# Side-chain changes in a minibinder against a FlgD/Vpr Ig-like domain

Our target is a bacterial FlgD/Vpr Ig-like domain-containing protein: MLTIDEDVLPEDFALHQNYPNPFNPTTQIQYDLPEDQFVNIVIYDVMGRNIRNLMNVNQTAGYHVIRWDARNDMGEGVAAGMYIYTIQAGEFNASKKMVLLK

We start from this 91-residue minibinder: SDISYEELMRLFTNFVLRIADKFDPTSLINFLKAAGRNFEMNTDELKKAIEREKKNIKDNEKDDSEDLRIAKKELLKFTKELLKAKEKAEQ

Backbone model:
């Protein structure tokens, strides 16, 4: 009897460059969790203002994708320009830049 | 001040691009907030901020990491550029 395991987990934590970039108005942010973790993902503008709290929950190990639609926490569309997205997952933290077009 | 949105975005974007890859997210966000606070200053306050930033760089040169020294110099450059832009807008 053969059983094939199809589940592959990431070996390391990672935050990937958003795609598309530049974007208008929607982009995807991919991140890898090698183990279950509480994940916090926040988007800031270039002045360091908190724009959107995208993720703040426990997530299972795996490959993850989340979308941002260029709206702040109030549901309002934000201005074109550069934004910074950050992840904290346990001791892992990282940031990357993205560019919104209009 | 009457700095256009376009000029504002250029100044901040250039600052971000010069320091973003050198820091952890917390430090990066803190430097962005410092630049944001300087934006709210008038020209007299900005002149004083420039002197404080110069002194901070000098006083901490021995203890600061190279990346931190670079970021402080980039913040000083941003503050000087901001002053010039605000002085031009006052003409």
């Amino acid at each position: 009897m053969l059983t094939i395991d199809e589940d592959v987990l990431p070996e390391d934590f990672a935050l990937h460059q958003n795609y598309p970039n530049p974007f208008n108005p929607t982009t995807q942010i991919q991140y890898d969790l090698p183990e279950d973790q509480f994940v916090n993902i926040v988007i800031y503008d270039v002045m360091g203002r908190n724009i959107r709290n995208l993720m703040n929950v426990n997530q299972t190990a795996g490959y993850h994708v989340i979308r941002w639609d260029a709206r702040n926490d109030m549901g309002e569309g934000v201005a074109a320009g550069m934004y910074i997205y950050t992840i904290q997952a346990g001791e892992f933290n990282a940031s990357k830049k993205m560019v919104l077009l209009k | 001040s009457d700095i256009s949105y376009e000029e504002l975005m250029r100044l901040f974007t250039n600052f971000v691009l010069r320091i973003a890859d050198k820091f952890d997210p917390t430090s990066l966000i803190n430097f962005l907030k410092a630049a944001g606070r300087n934006f709210e200053m008038n020209t007299d306050e900005l002149k004083k901020a420039i002197e404080r930033e110069k002194k901070n760089i000098k006083d901490n040169e021995k203890d600061d990491s190279e990346d931190l020294r670079i970021a402080k110099k980039e913040l000083l450059k941003f503050t000087k550029e901001l002053l010039k832009a605000k002085e031009k807008a006052e003409q």

Every structure and outcome here is a computed view of the interface, and none has been measured at the bench.

(1) We begin with two changes in the binder's first helix, F12W and V16E. Phe12 rests against the target's Val46 and Met47, and Val16 against its Val46, Met82 and Lys97. This variant is predicted to lower affinity. It has no reliable bound position, so we cannot read its contacts. A charge among greasy side chains could be the trouble, as could the larger ring, and this pair does not separate them.

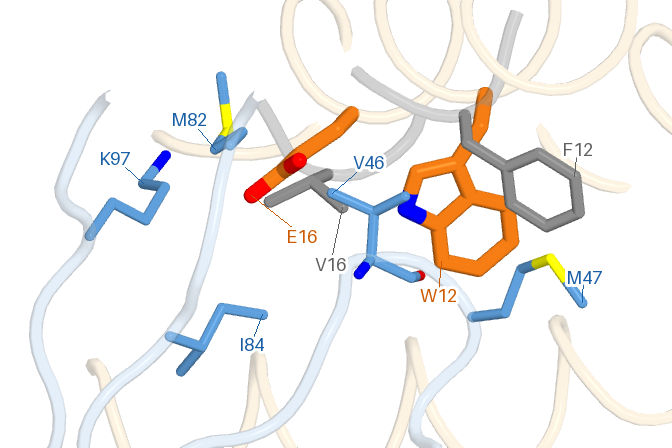
F12W and V16E, with old side chains in gray, new ones in orange, and target residues Val46, Met47, Met82, Ile84 and Lys97 in blue. These views use one predicted model apiece and draw its polar contacts as dashes; only those that persist from model to model count as bonds in the text.

(2) In the second helix, I29T and L32P replace Ile29, which touches target Tyr44, and Leu32, which covers the target's loop from Val46 to Gly48. One would expect this variant to bind more weakly than the current lead, still our starting design. Its placement is uncertain. Proline may disrupt the helix and threonine offers less nonpolar surface, so either could contribute.

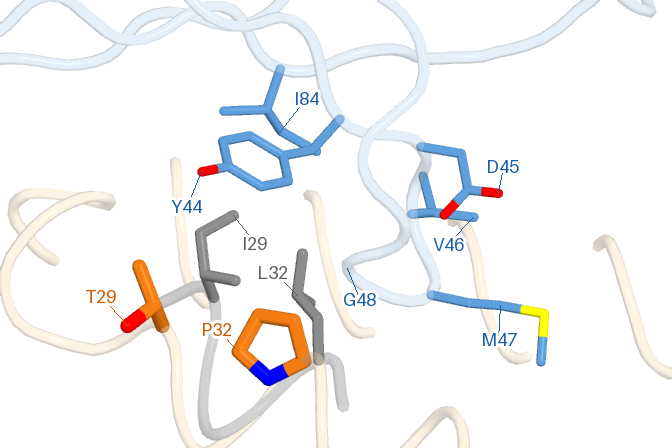
I29T and L32P laid onto the earlier design's pose, near target Tyr44, Val46, Met47 and Gly48.

(3) A turn further along, G36W puts tryptophan in place of a glycine that only grazes target Met47. The binder with G36W is a weaker predicted hit than the current lead. No dependable complex emerges, perhaps because there is little room for a side chain where this helix passes the target's loop.

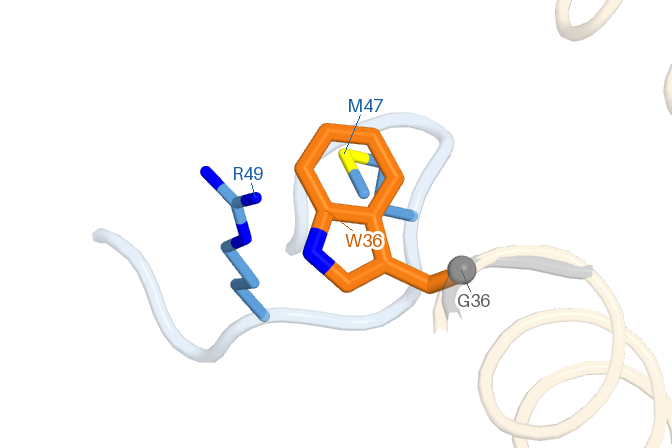
G36W laid onto the earlier design's pose, beside target Met47 and Arg49.

(4) Next is A20K, in the loop between those two helices, where Ala20 leans on target Lys97. If the binder is given A20K, it is expected to bind worse. The bound arrangement is unresolved, but repulsion between neighboring lysines is a reasonable guess.

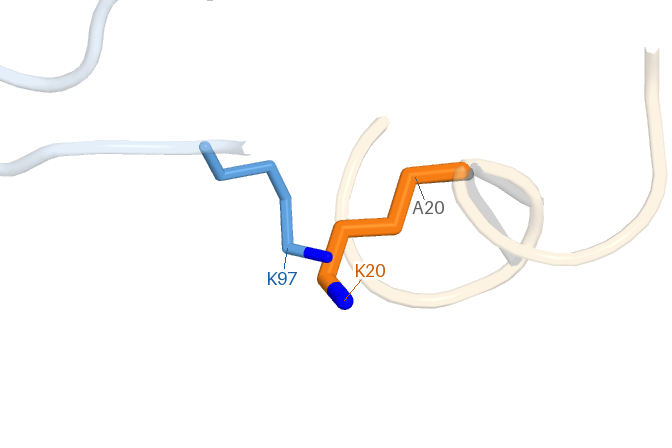
A20K laid onto the earlier design's pose, beside target Lys97.

(5) V16K changes only the first-helix valine that meets target Val46, Met82 and Lys97. In the prediction, this mutant looks like a step backward, and it cannot be placed with confidence. Both charges have now appeared at position 16 in weaker-ranked variants, which suggests a nonpolar site, although only lysine has been tried alone.

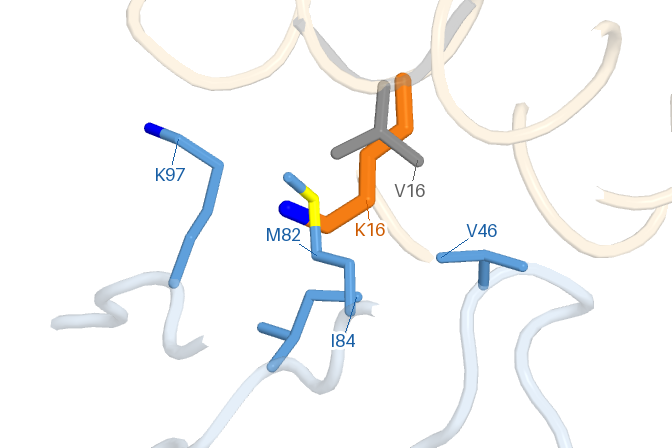
V16K laid onto the earlier design's pose, among target Val46, Met82, Ile84 and Lys97.

(6) With A20I we return to the binder's loop alanine and its contact with target Lys97. The binder bearing A20I is modelled to engage the target far more tightly than the current lead does. Ile20 reaches both Lys96 and Lys97 on a target strand, while binder Asp21 gives up its salt bridge to Lys97. Remember that lysine has a long hydrocarbon stem beneath its charge, and covering those stems may be worth more than an exposed ion pair. We carry A20I forward.

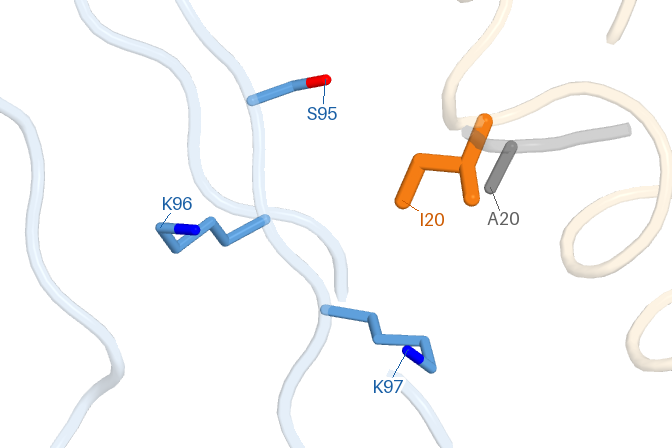
A20I beside target Ser95, Lys96 and Lys97.

(7) In the same binder loop, D24L replaces an aspartate that just brushes target Asn93. The prediction classes this variant as affinity-lowering. Leu24 finds no lasting partner on the target, so it probably leaves a greasy group in water. Aspartate also often stabilizes the start of a helix, and that role may be lost.

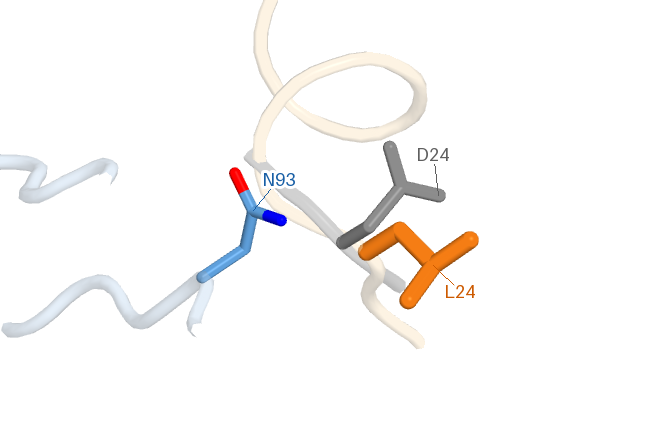
D24L near target Asn93.

(8) Now we take F12L together with T26K. Phe12 lies against target Val46 and Met47, while Thr26, in the second helix, makes no consistent contact. One would expect this variant to bind much more tightly than the current lead. Leu12 keeps the same partners and Lys26 gains none, so the contacts do not explain the result. Leucine may fit the loop better, or lysine may suit the helix better, and we cannot credit either alone. Both join A20I in the lead.

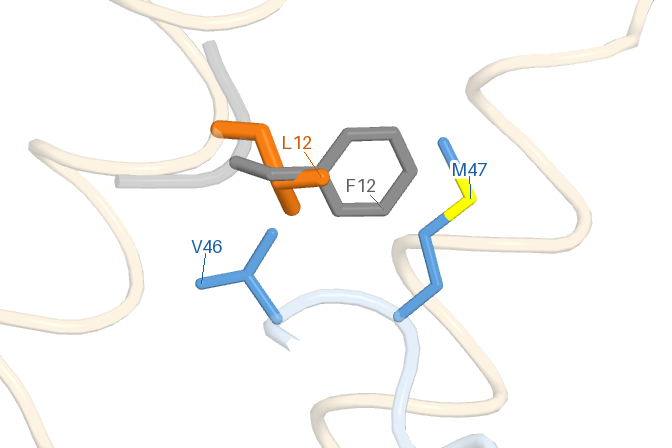
F12L against target Val46 and Met47.

(9) V16T swaps a methyl for a hydroxyl on Val16, which in this lead touches target Val46. Given V16T, the binder is predicted to bind worse. Thr16 meets target Val46, Met82 and Ile84. Elsewhere, binder Ile29 picks up target Gly48, and binder Phe39 loses target Met47. Threonine has more neighbors, but they are nonpolar and probably cannot repay the cost of stripping water from its hydroxyl.

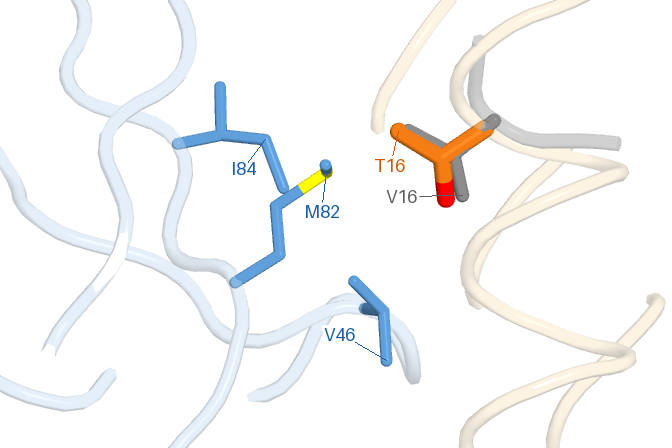
V16T among target Val46, Met82 and Ile84.

(10) L32F puts a ring in the second helix, where Leu32 now sits on target Val46 and Gly48. Honestly, this mutant looks like a large step backward in the prediction. Phe32 contacts target Ile84 and leaves both loop residues. The likely reading is that the rigid ring cannot settle where leucine does.

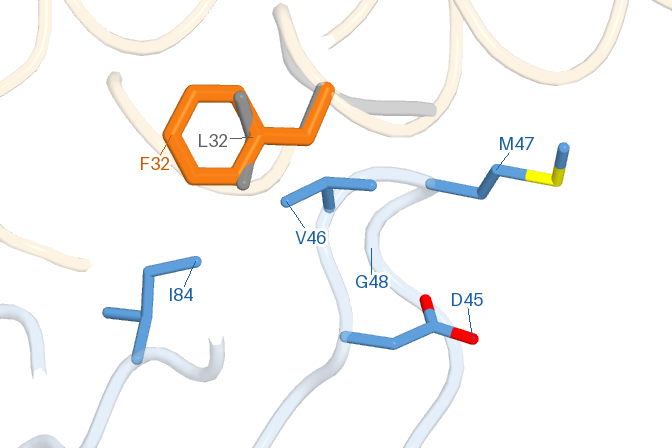
L32F with target Val46, Met47, Gly48 and Ile84.

(11) L12Y changes the first-helix leucine lying on target Val46 and Met47. The binder bearing L12Y is computed to engage the target far less tightly than the current lead does. Tyr12 keeps both partners and even adds a hydrogen bond to the backbone of Val46. However, binder Val16 loses target Val46, and binder Leu32 loses target Gly48. The larger side chain seems to buy its hydrogen bond at the expense of the packing around it.

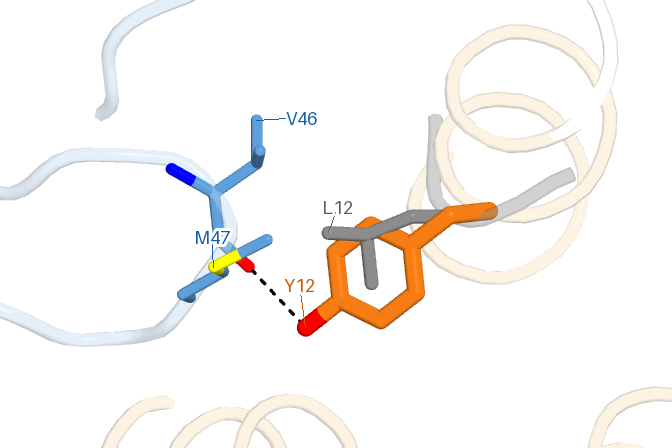
L12Y against target Val46 and Met47.

(12) Here L12Y is paired with F39W. Leu12 touches target Val46 and Met47, and Phe39 reaches that same methionine from the second helix. This variant is predicted to be strongly affinity-lowering. Tyr12 repeats its contacts and hydrogen bond, and Trp39 stays on Met47. Binder Ile20 gains target Ile84, while target Thr86 passes from binder Pro25 to Ile29. Tyrosine alone could account for the drop, and tryptophan evidently does not rescue it.

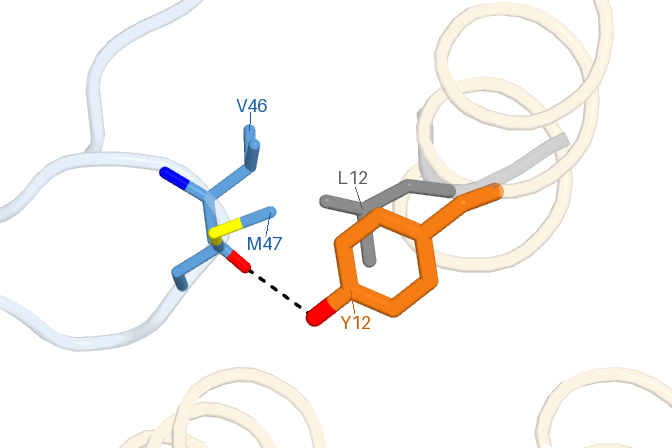
The L12Y change of the paired variant, with target Val46 and Met47.

(13) V16I adds a single carbon to the binder valine that rests on target Val46. Compared with the current lead, one would expect this variant to bind much more weakly. Ile16 still touches Val46, but its neighbor Leu17 comes away from target Met82. Being nonpolar is apparently not enough at position 16, where even a little extra bulk may shift the helix.

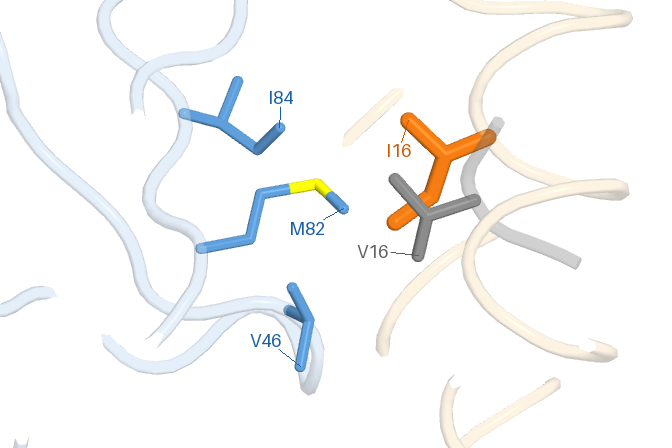
V16I among target Val46, Met82 and Ile84.

(14) K33Y replaces the second-helix lysine that lies across target Gly48. The binder with K33Y comes out as a far weaker predicted hit than the current lead. Tyr33 only skims target Met47 and Gly48, although binder Met9 gains target Val46. A flexible lysine can presumably follow the exposed backbone at a glycine in a way that a stiff ring cannot.

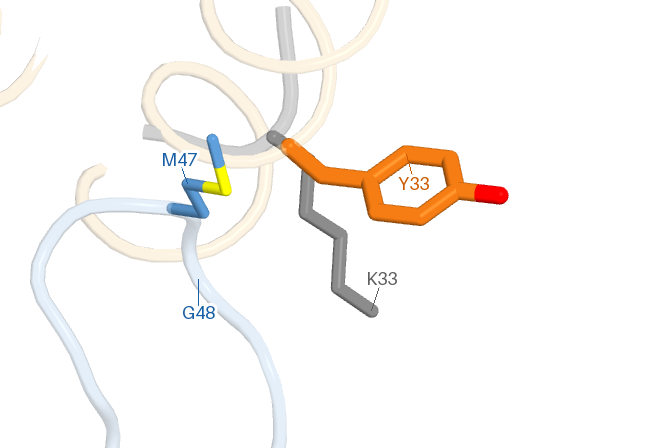
K33Y beside target Met47 and Gly48.

(15) G36N revisits the binder glycine at the fringe of target Met47. If the binder is given G36N, it is expected to bind far worse. Asn36 now presses on Met47, and binder Phe39 loses that contact, while binder Met9 and Ile29 gain target Val46 and Gly48, respectively. Taken with the tryptophan variant, this suggests that position 36 does best by leaving space for the methionine.

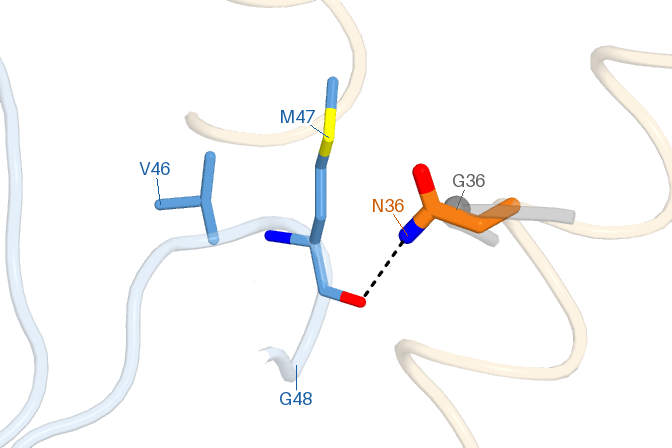
G36N beside target Val46, Met47 and Gly48.

(16) L32I keeps the size of Leu32, the binder's contact with target Val46 and Gly48, and moves its branch point. As modelled, this mutant looks like a step backward. Ile32 touches target Val46, Met47, Gly48 and Ile84, and binder Ile29 and Glu40 gain target Thr86 and Met47, respectively. These added contacts do not explain the loss. Branching next to the backbone may fit less comfortably in this helix.

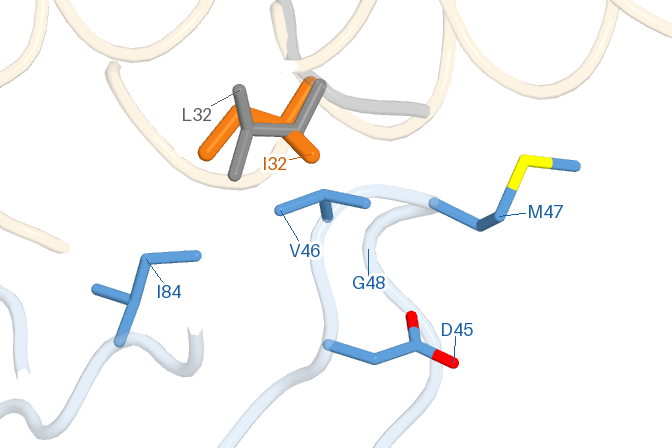
L32I with target Val46, Met47, Gly48 and Ile84.

(17) P25L sits at the start of the second helix, where Pro25 nestles against the target's strand residues Thr86, Asn93 and Ala94. The binder bearing P25L is predicted to engage far less tightly than the current lead. Leu25 keeps Thr86 and Asn93, with a backbone hydrogen bond to the latter, but drops Ala94. Binder Leu32 also loses target Val46. Proline's compact ring may help to seat the entire helix.

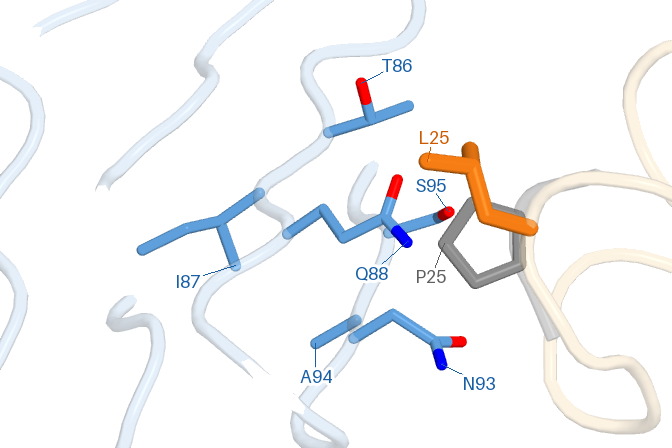
P25L beside target Thr86, Asn93, Ala94 and Ser95.

(18) F39S exchanges the second-helix phenylalanine on target Met47 for a small polar residue. This variant is predicted to enhance affinity. Ser39 scarcely reaches Met47, so its own contact does not account for the gain. Perhaps removing the ring lets the target's loop settle more easily against the rest of the binder. We carry F39S forward.

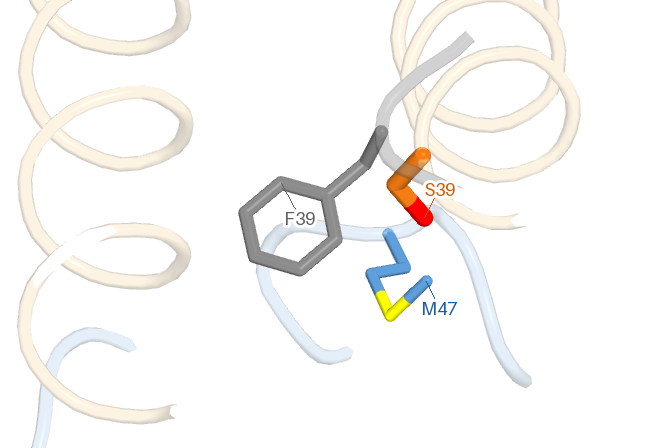
F39S beside target Met47.

(19) L32R and K33N change adjacent second-helix residues. In the current lead, Leu32 touches target Val46, Gly48 and Ile84, and Lys33 also touches Gly48. One would expect this variant to bind far more weakly, and it yields no trustworthy bound structure. Burying arginine in a nonpolar patch is the obvious suspect, though we cannot separate its effect from that of asparagine.

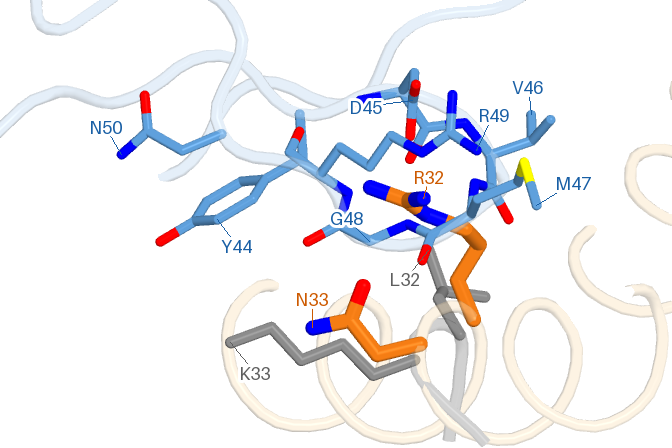
L32R and K33N laid onto the earlier design's pose, along target residues Tyr44 to Asn50.

The best design of the series carries F12L, A20I, T26K and F39S. Its interface is modelled with confidence, and it is predicted to bind far better than the start. Here is its sequence: SDISYEELMRLLTNFVLRIIDKFDPKSLINFLKAAGRNSEMNTDELKKAIEREKKNIKDNEKDDSEDLRIAKKELLKFTKELLKAKEKAEQ

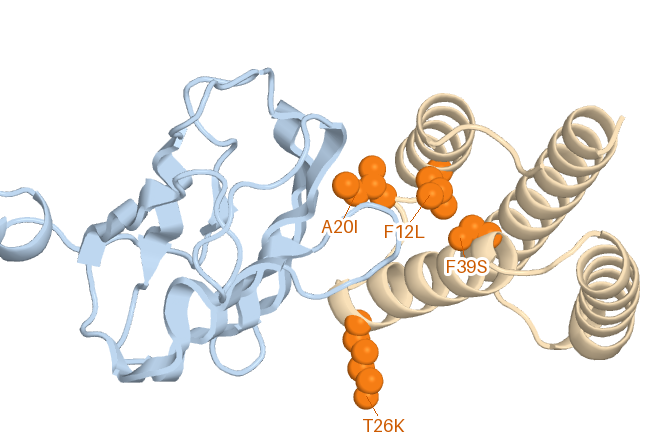
The whole final complex, with the target in pale blue, the binder in pale orange and the side chains that differ from the start as orange spheres.

So what does this target want from a binder? The predictions favor closely fitted, mostly aliphatic packing around its Val46 to Gly48 loop and the nearby strand residues Met82 and Ile84. On the binder, that means leucine at 32, valine at 16 and leucine at 12, remembering that Leu12 arrives together with Lys26. Binder Thr13 and Leu17 cover target Met82, Ile29 meets target Tyr44 and Gly48, and a flexible Lys33 also lies over that glycine.

Along the target's strands, the predictions favor isoleucine at binder position 20, against target Lys96 and Lys97, and proline at 25, against target Thr86 and Asn93 to Ser95. Near target Met47 they favor small binder residues, with glycine at 36 and serine at 39.

They disfavor polarity or extra bulk at binder position 16, lysine at 20, leucine at 24 or 25, tyrosine at 12 or 33, and even a modest reshaping of Leu32. An added hydrogen bond or a wider set of contacts is no assurance of better predicted binding here, so judge each side chain by how well it fits and by what happens to its neighbors.